# Fitting an antibody to a Mur ligase domain

The surface this antibody covers is mostly helical, with a hydrophobic patch of methionine and isoleucine bordered by charged side chains. It belongs to a Mur ligase C-terminal domain-containing protein from unclassified Chloroflexota.

Target: MLAALNLLHDLEGRKVAVLGDMLELGQYEHRGHEMVGIRAAEVVDELVTLGERGRIIAHAAMDAGLPATKITILDQVEQAIQYLQPNLKPDDVVLVKGSNMMRMDRIVSVLEYQS

Starting antibody Fv: VH: QVQLVQSGAEVKKPGASVKVSCKASGYTSTRSGISWVRQAPGQGLEWMGVIDYEGKTDYAQKLQGRVTMTTDTSTSTAYMELRSLRSDDTAVYYCARTLAFLISVWGQGTTVTVSS VL: DIQMTQSPSSLSASVGDRVTITCRASEDVEIWLSWYQQKPGKAPKLLIYAANNLRTGVPSRFSGSGSGTDFTLTISSLQPEDFATYYCQQFLEGHTFGQGTKLEIK

A model of the two together, with the target as the first chain:
């Protein structure tokens, strides 16, 4: 996930990350999610998180300096779709990342039909 | 934009104690801690210890028994007290914000001189 | 405890040179390593965290690489303002700094 944020950092435009749980981080799982939050705070203009580990990402991003008004904490993919559809602009660059168990692919499918 | 502002320089005699303060301003962190790092004149950085957001401490073994780190959450201030000072405790003492064990934001430093 | 060894201890280079500083850990620290820059009379400044993540505001001529025990900091084209001492630091277990590398501009 850090590598994906680094690629996003190099792109132009308003940057939105939709980040879910990363279930395969081993014994440093909590620190891993915190580090993702720290990096996201430096890279994105807006952060949307999903799930329990997503809250770790969101809190770390806030602690790292991303304003709370730029952070949306959600639990389910359907909530993310409902939030993103009216709020995304044509020039936005969106990163969608999380475990397959989160069904993050549904977010991408819905957003692609709107283009 | 977190800023850490430390108390002023101190001159102490051997055997005394010193207590350095570190006040945080800017974003209020609920999960960050404060590390303390010192640097003797012309020397490298030496980690002294950390106090986390729950008040748990972890001290460098060299300093066990001589150092106490505390926080006052009502004032967003961390404190480091070093007791039984020796001349080789002469150093610049830094506080630094620690998040996910990463030391990211540093205070300006506090010079402590221990001389007879 | 995890020991951090930097090489070289000091180094002179010219503006425009590519500079590489290495850091070796005594135990596997995965990616949990940072690089700091310190100018005389100033507090250290974080450059790179988690091996290769460039902190916002740090010039892109700085880069980090490595994992496990062997790490490098690279300055692709040295500038006059890069004269400083550089420290690596592991944050896997406890906190251990390397002894520092003093970079002098010819």
């Amino acid at each position: 996930m850090l590598a994906a944020l680094n690629l996003l950092h190099d792109l132009e435009g308003r940057k939105v990350a939709v980040l879910g749980d990363m279930l395969e981080l081993g014994q440093y799982e909590h620190r891993g999610h915190e580090m993702v939050g720290i990096r996201a705070a430096e890279v994105v203009d807006e952060l949307v998180t999903l799930g329990e580990r997503g809250r770790i990402i969101a809190h770390a991003a806030m602690d790292a300096g991303l304003p709370a008004t730029k952070i949306t904490i959600l639990d389910q993919v359907e909530q993310a779709i409902q939030y993103l559809q009216p709020n995304l602009k044509p020039d936005d660059v969106v990163l969608v990342k999380g475990s397959n168990m989160m069904r993050m692919d549904r977010i991408v499918s819905v957003l692609e039909y709107q283009s | 934009q977190v800023q850490l502002v430390q108390s002023g320089a101190e001159v102490k005699k051997p055997g005394a104690s010193v207590k350095v303060s570190c006040k945080a301003s800017g974003y209020t962190s609920t999960r960050s801690g404060i590390s303390w790092v010192r640097q003797a004149p012309g020397q490298g950085l030496e980690w002294m210890g950390v106090i986390d957001y729950e008040g748990k401490t972890d001290y460098a073994q060299k300093l066990q028994g001589r150092v106490t780190m505390t926080t006052d959450t009502s004032t967003s201030t961390a404190y480091m007290e070093l007791r039984s000072l020796r001349s080789d405790d002469t150093a610049v003492y830094y506080c630094a914000r620690t998040l996910a064990f990463l030391i990211s934001v540093w205070g300006q430093g506090t010079t402590v001189t221990v001389s007879s | 405890d995890i020991q951090m060894t930097q090489s070289p201890s000091s180094l002179s280079a010219s503006v425009g040179d590519r500079v590489t500083i290495t850091c070796r850990a005594s135990e596997d620290v995965e990616i949990w390593l940072s690089w700091y820059q310190q100018k005389p009379g100033k507090a250290p400044k974080l450059l790179i965290y988690a091996a290769n993540n460039l902190r916002t505001g740090v010039p892109s001529r700085f880069s980090g690489s490595g994992s496990g025990t062997d790490f490098t900091l690279t300055i692709s084209s040295l500038q006059p303002e890069d004269f400083a001492t550089y420290y690596c630091q592991q944050f896997l277990e406890g906190h251990t700094f390397g002894q520092g590398t003093k970079l002098e501009i010819k």

All structures and outcomes here are computed, reflecting how a prediction rates the interface rather than any measurement. Numbering runs sequentially along each chain, not by an antibody scheme.

## Light-chain N to A at position 53

Light-chain N53 hydrogen-bonds to target N6 and rests against target R39. How does alanine compare?

It ranks higher and becomes the running best. A53 keeps only the R39 contact, while light-chain W32 gains target G32 and light-chain A50 loses target M35. A small side chain may let the loop settle better.

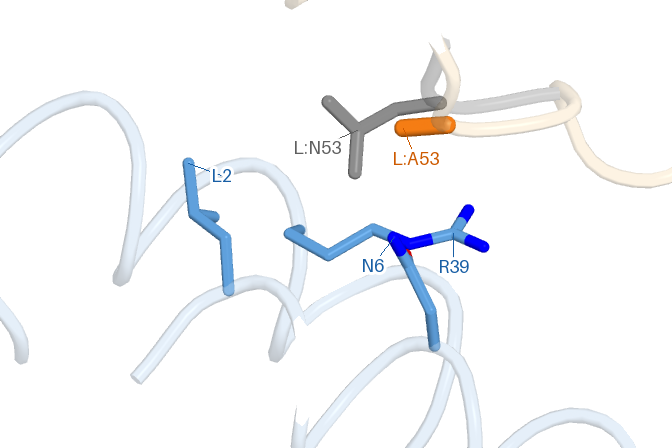
Light-chain N to A at position 53 (old side chain gray, new orange), with target L2, N6 and R39 in blue. Here and below, any dashes link polar atoms that lie close in one sampled model; the text counts only contacts that most of the models share.

## Heavy-chain L to A at position 99, light-chain L to W at position 92

Heavy-chain L99 touches target I38, D63 and A64; light-chain L92 touches target Y28, and its backbone bonds to target R31. What if one shrinks and the other grows?

The candidate ranks far lower, with no reliable placement. Lost hydrophobic packing or added bulk could be responsible.

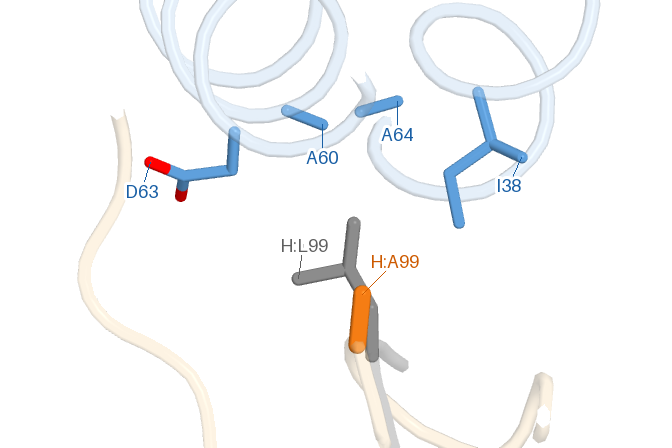
Heavy-chain L to A at position 99, overlaid on the earlier pose near target I38, D63 and A64.

## Heavy-chain F to E at position 101, light-chain Y to E at position 49

Heavy-chain F101 meets target R31, while light-chain Y49 covers target M35, I38, R39 and E42, hydrogen-bonding to the last. Can glutamates replace both rings?

The pair underperforms badly in silico and cannot be placed with confidence. Burying a charge beside M35 and I38 is plausibly costly.

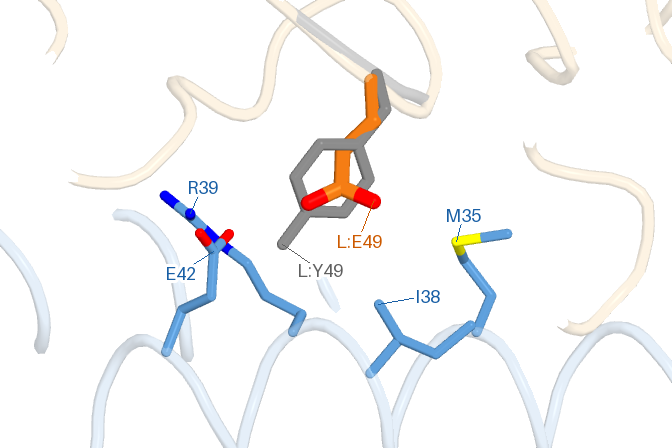
Light-chain Y to E at position 49, overlaid on the earlier pose near target M35, I38, R39 and E42.

## Heavy-chain Y to L at position 27, light-chain E to S at position 30

Heavy-chain Y27 has no consistent target contact, and light-chain E30 touches target Y28. Do smaller residues matter here?

The ranking is about level, so the running best stays. S30 still meets Y28, suggesting that contact needs no charge.

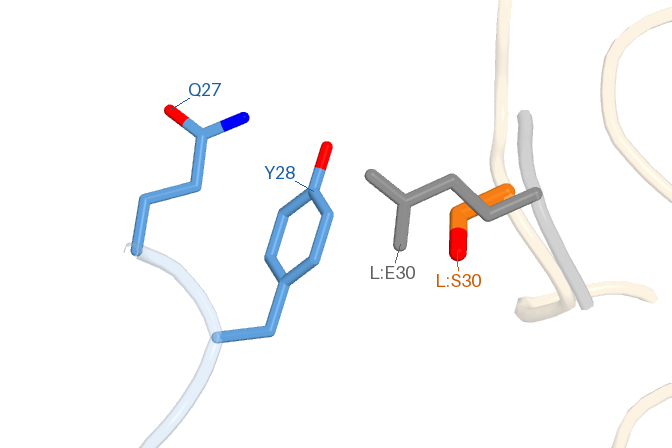
Light-chain E to S at position 30, with target Q27 and Y28.

## Heavy-chain R to S at position 31 and F to D at position 101

Heavy-chain R31 lies against target D63, and heavy-chain F101 against target R31. How do serine and aspartate fare?

They roughly tie with the running best and are not kept. S31 hydrogen-bonds to D63 and D101 forms a salt bridge with target R31, perhaps just repaying lost packing.

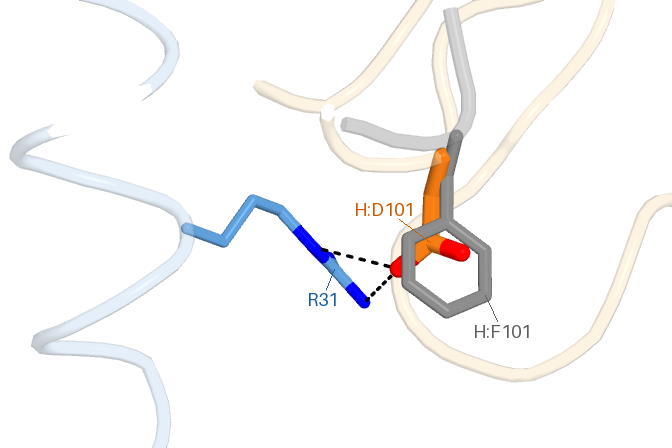
Heavy-chain F to D at position 101, with target R31.

## Heavy-chain A to R at position 100

What does a positive charge do in place of heavy-chain A100, which touches target E34?

The rank hardly moves, and the running best stands. R100 forms salt bridges with target E34 and D63, but neighbouring contacts shift: heavy-chain F101 gains target E34 and M35 while heavy-chain L102 loses M35. Stripping water from the charges may cancel their attraction.

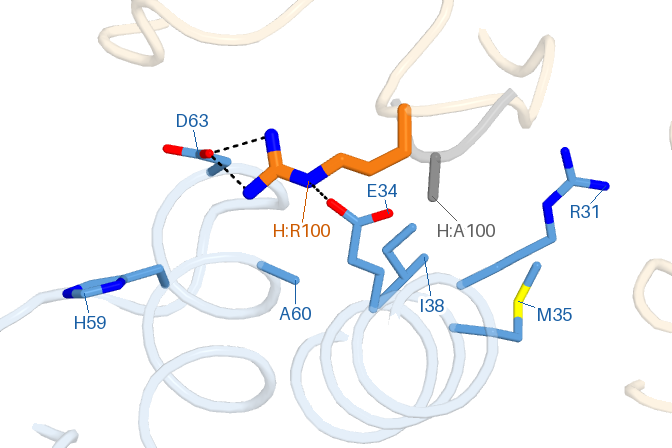
Heavy-chain A to R at position 100, with target E34, I38 and D63.

## Heavy-chain S to H at position 29, light-chain Y to F at position 49

Heavy-chain S29 hydrogen-bonds to target D63, as light-chain Y49 does to target E42. What happens without their hydroxyls?

This candidate ranks lower. H29 only grazes D63, and F49 keeps its packing without the bond. Light-chain T56 also loses bonds to E42, and a new salt bridge from light-chain R55 apparently fails to compensate.

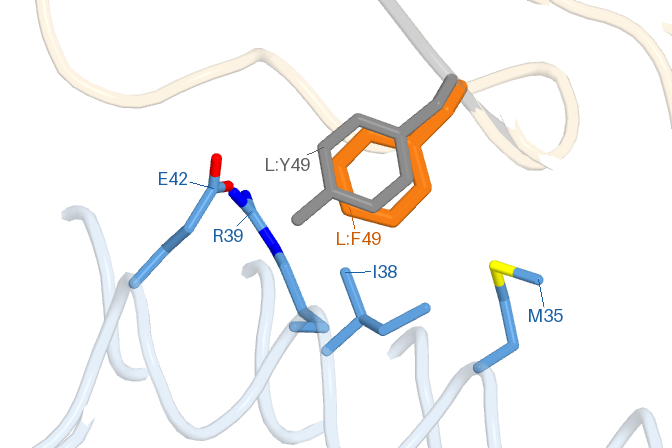
Light-chain Y to F at position 49, with target M35, I38, R39 and E42.

## Heavy-chain L to F at position 102

Heavy-chain L102 sits against target M35. How does an aromatic ring do there?

It ranks far lower, leaving the complex's arrangement uncertain. Since both residues are hydrophobic, the ring's size or rigidity is the likely problem.

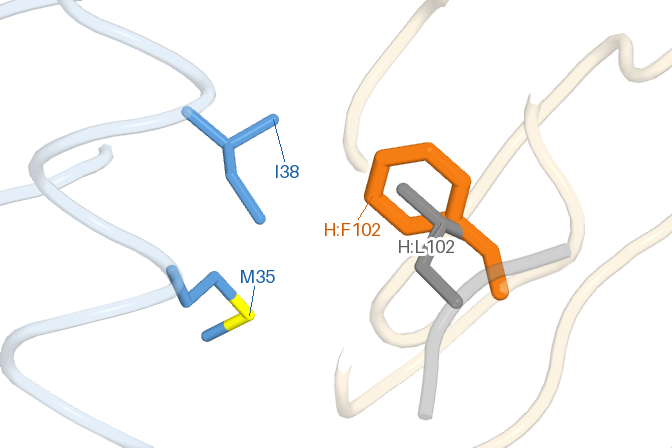
Heavy-chain L to F at position 102, with target M35 and I38.

## Heavy-chain A to R at position 100, light-chain I to Y at position 31

Heavy-chain A100 touches target E34, and light-chain I31 just brushes target L2. What comes of enlarging both?

The pair outperforms the running best in silico and takes its place. R100 again bridges target E34 and D63, Y31 packs against L2, and heavy-chain F101 spreads onto target E34, M35 and I38. Arginine alone was neutral, so the gain probably comes from tyrosine's longer reach or from the combination.

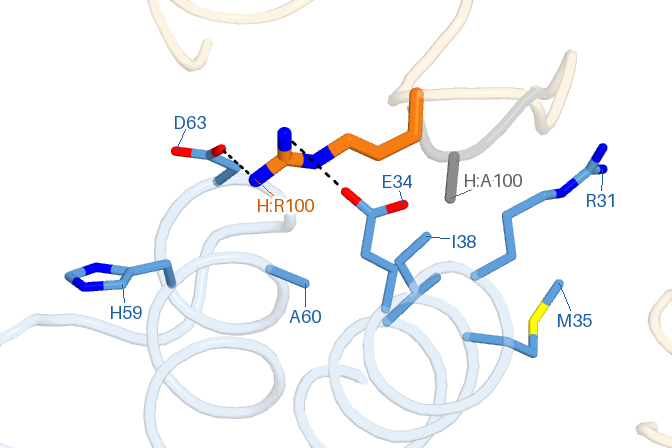
Heavy-chain A to R at position 100, with target E34, M35, I38 and D63.

## Light-chain W to T at position 32 and L to W at position 92

Light-chain W32 covers target R31, G32 and M35, and light-chain L92 meets target Y28 and R31. Can the tryptophan change places?

The candidate ranks far lower. W92 preserves leucine's contacts, but T32 scarcely reaches R31, which points to the lost ring at position 32 without isolating it.

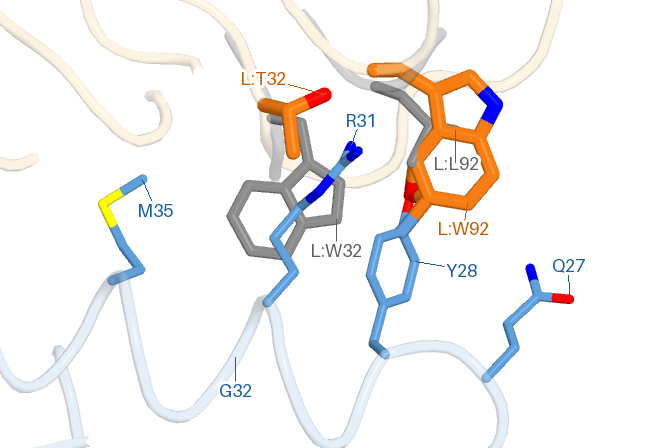
Light-chain W to T at position 32 and L to W at position 92, with target Y28, R31, G32 and M35.

## Light-chain Y to Q at position 49 and L to V at position 92

Light-chain Y49 now touches target M35 and hydrogen-bonds to target R39 and E42, while light-chain L92 still meets target Y28 and R31. How do glutamine and valine compare?

They underperform severely in silico, and no dependable pose emerges. Glutamine can hydrogen-bond but lacks the ring's flat surface; the shorter valine may also contribute.

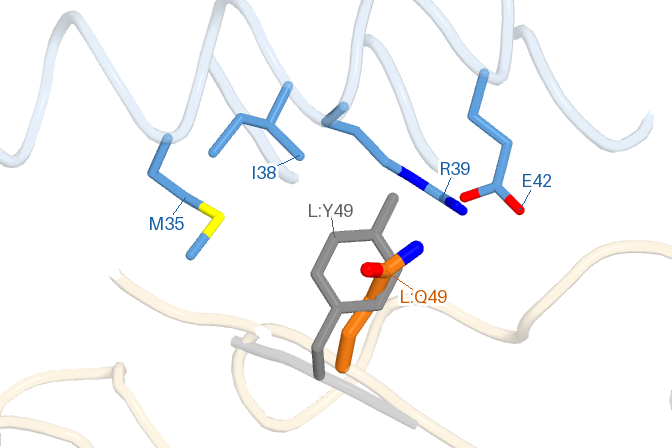
Light-chain Y to Q at position 49, overlaid on the earlier pose near target M35, R39 and E42.

## Light-chain N to D at position 52

Light-chain N52 hydrogen-bonds to target N6. Does its acidic counterpart make a difference?

It ranks about the same and is not adopted. The similarly shaped D52 keeps the bond, which may explain the tie, although heavy-chain R31 loses a salt bridge to target D63.

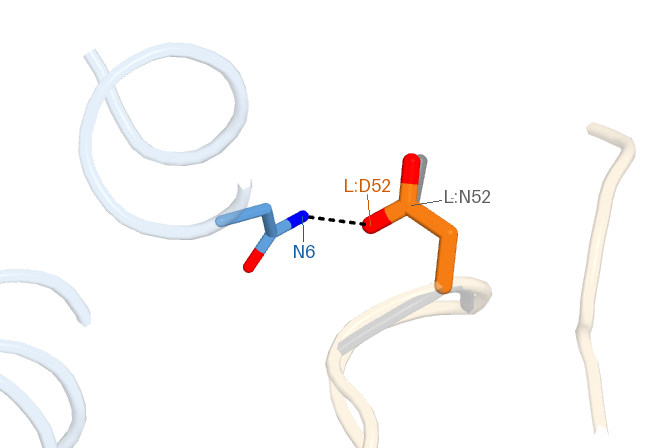
Light-chain N to D at position 52, with target N6.

## Heavy-chain F to D at position 101, light-chain A to L at position 53

Heavy-chain F101 spans target R31, E34, M35 and I38, and light-chain A53 touches target R39. What follows from replacing both?

The design ranks lower. D101 contacts only R31, forming a salt bridge, and L53 adds target L2. Light-chain Y49 and N52 lose their bonds to target R39 and N6, possibly because leucine crowds them.

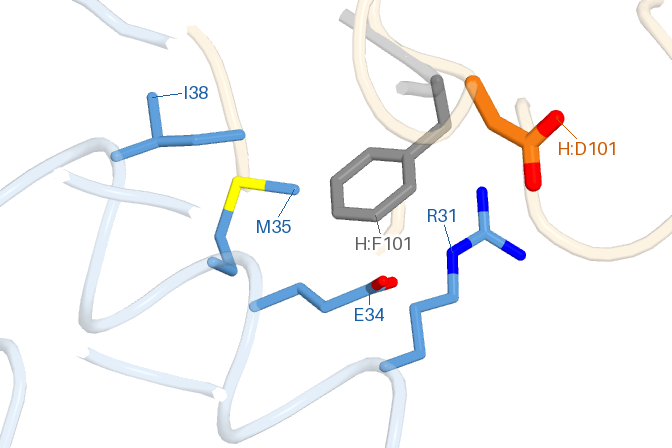
Heavy-chain F to D at position 101, with target R31, E34, M35 and I38.

## Light-chain E to W at position 30 and N to H at position 52

Light-chain E30 touches target Y28, and light-chain N52 bonds to target N6. How do rings fare at these sites?

They underperform in silico. W30 adds target L25, but H52 hardly meets N6, and light-chain Y31 loses target L2. The losses seem to outweigh the extra packing.

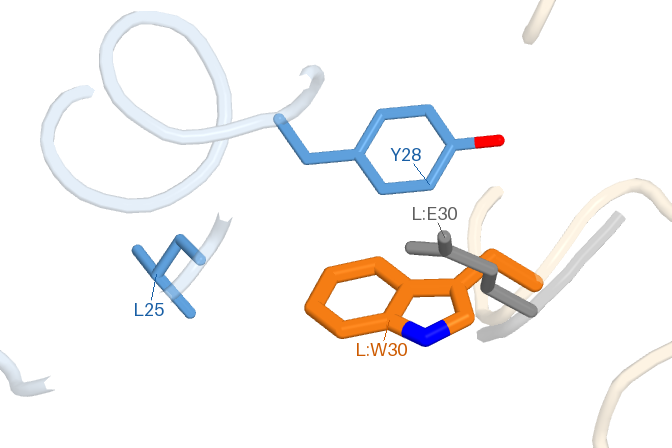
Light-chain E to W at position 30, with target L25 and Y28.

## Light-chain W to S at position 32

What if serine alone replaces light-chain W32, which lies over target R31, G32 and M35?

The candidate ranks lower. S32 only skims R31 and M35, and heavy-chain L99 and light-chain Y31 also lose packing. The broad ring probably helps seat the whole antibody.

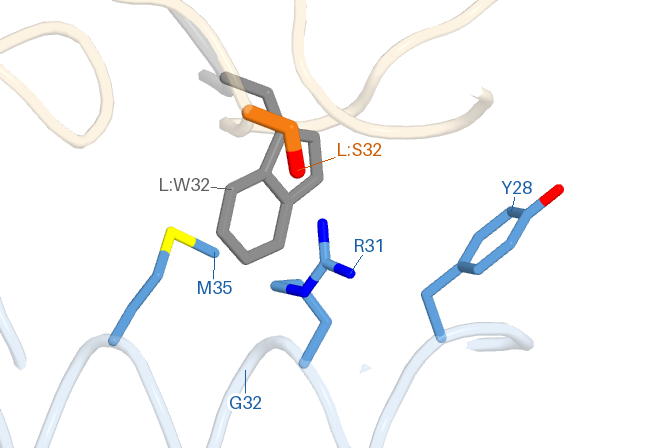
Light-chain W to S at position 32, with target R31, G32 and M35.

## Heavy-chain F to E at position 101, light-chain L to F at position 33

Heavy-chain F101 touches target R31, E34, M35 and I38, whereas light-chain L33 has no lasting target contact. Where does this pair of replacements rank?

It ranks higher and becomes the running best. E101 merely brushes R31 and F33 makes no regular contact, so the contacts do not explain the gain. The result does suggest that light-chain E49 was the trouble in the earlier glutamate pair.

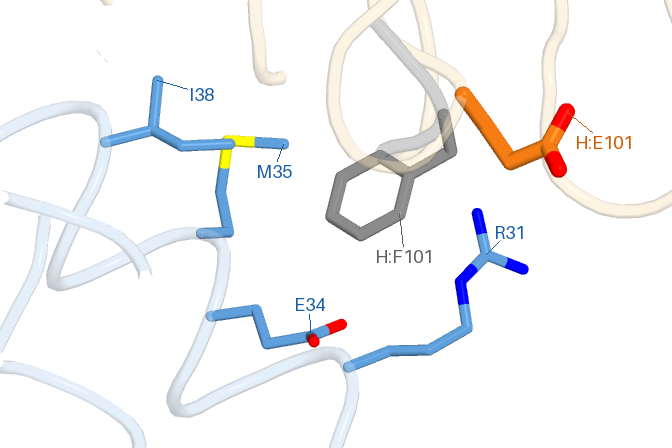
Heavy-chain F to E at position 101, with target R31, E34, M35 and I38.

## Light-chain A to V at position 53 and L to Y at position 92

Light-chain A53 rests on target R39, and light-chain L92 meets target Y28 and R31. What does more bulk do?

The candidate ranks far lower, without a trustworthy placement. Crowding at either site is plausible.

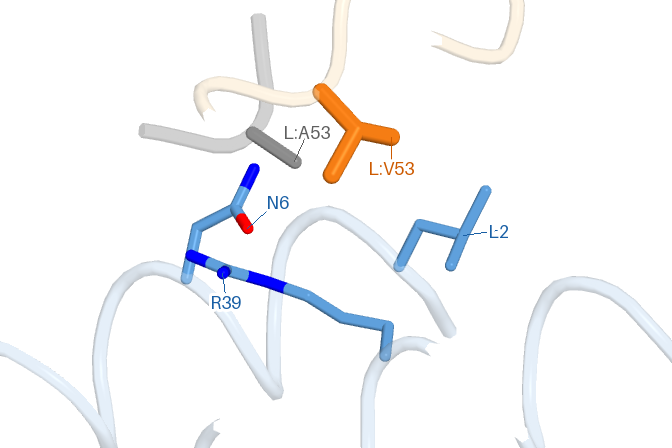
Light-chain A to V at position 53, overlaid on the earlier pose near target L2, N6 and R39.

## Light-chain E to K at position 93

Light-chain E93 makes no stable target contact. Does reversing its charge matter?

The rank is essentially unchanged, and the running best stays. K93 only grazes target Y28, so it is probably too peripheral to count.

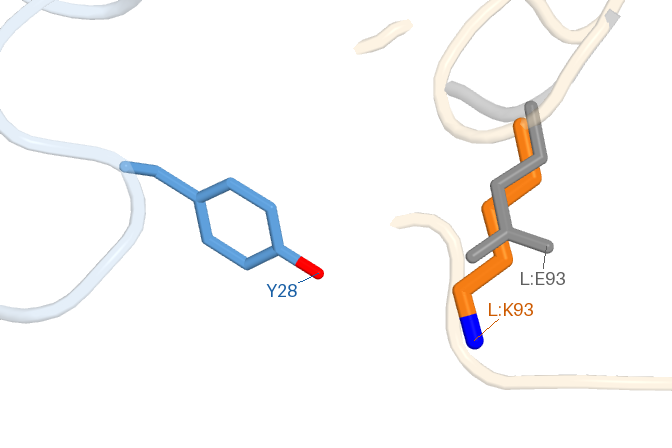
Light-chain E to K at position 93, with target Y28.

## The resulting design

The overall best ranks far higher than the start and has a confidently predicted interface. It carries heavy-chain R100 and E101 and light-chain Y31, F33 and A53.

Its sequence: VH: QVQLVQSGAEVKKPGASVKVSCKASGYTSTRSGISWVRQAPGQGLEWMGVIDYEGKTDYAQKLQGRVTMTTDTSTSTAYMELRSLRSDDTAVYYCARTLRELISVWGQGTTVTVSS VL: DIQMTQSPSSLSASVGDRVTITCRASEDVEYWFSWYQQKPGKAPKLLIYAANALRTGVPSRFSGSGSGTDFTLTISSLQPEDFATYYCQQFLEGHTFGQGTKLEIK

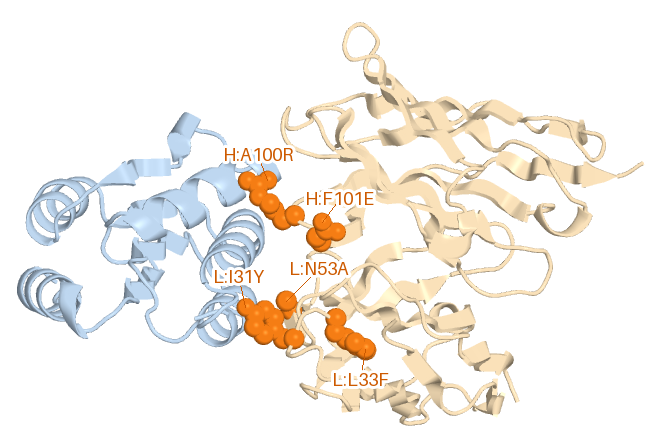
The final complex, with the target pale blue, the binder pale orange and changed side chains as orange spheres.

## What does this target want from a binder?

The predictions favor aromatic cover around target M35: light-chain W32 on one side, and on the other light-chain Y49, which also hydrogen-bonds to target R39 and E42. Heavy-chain L99 covers target I38, and light-chain L92 meets target Y28. Polar contacts surround this core, from light-chain N52 to target N6, light-chain T56 to target E42, and the light-chain F91 and L92 backbone to target R31.

They also favor a small residue at light-chain position 53, and light-chain Y31 against target L2 together with heavy-chain R100 between target E34 and D63. Heavy-chain position 101 can accept an acid in some combinations, though new salt bridges alone do not lift the ranking.

The predictions argue against shrinking light-chain W32 or putting phenylalanine at heavy-chain position 102. Every candidate that replaces heavy-chain L99 or light-chain Y49 or L92, or enlarges light-chain A53, also ranks lower, but each carries a second replacement, so those warnings are less certain.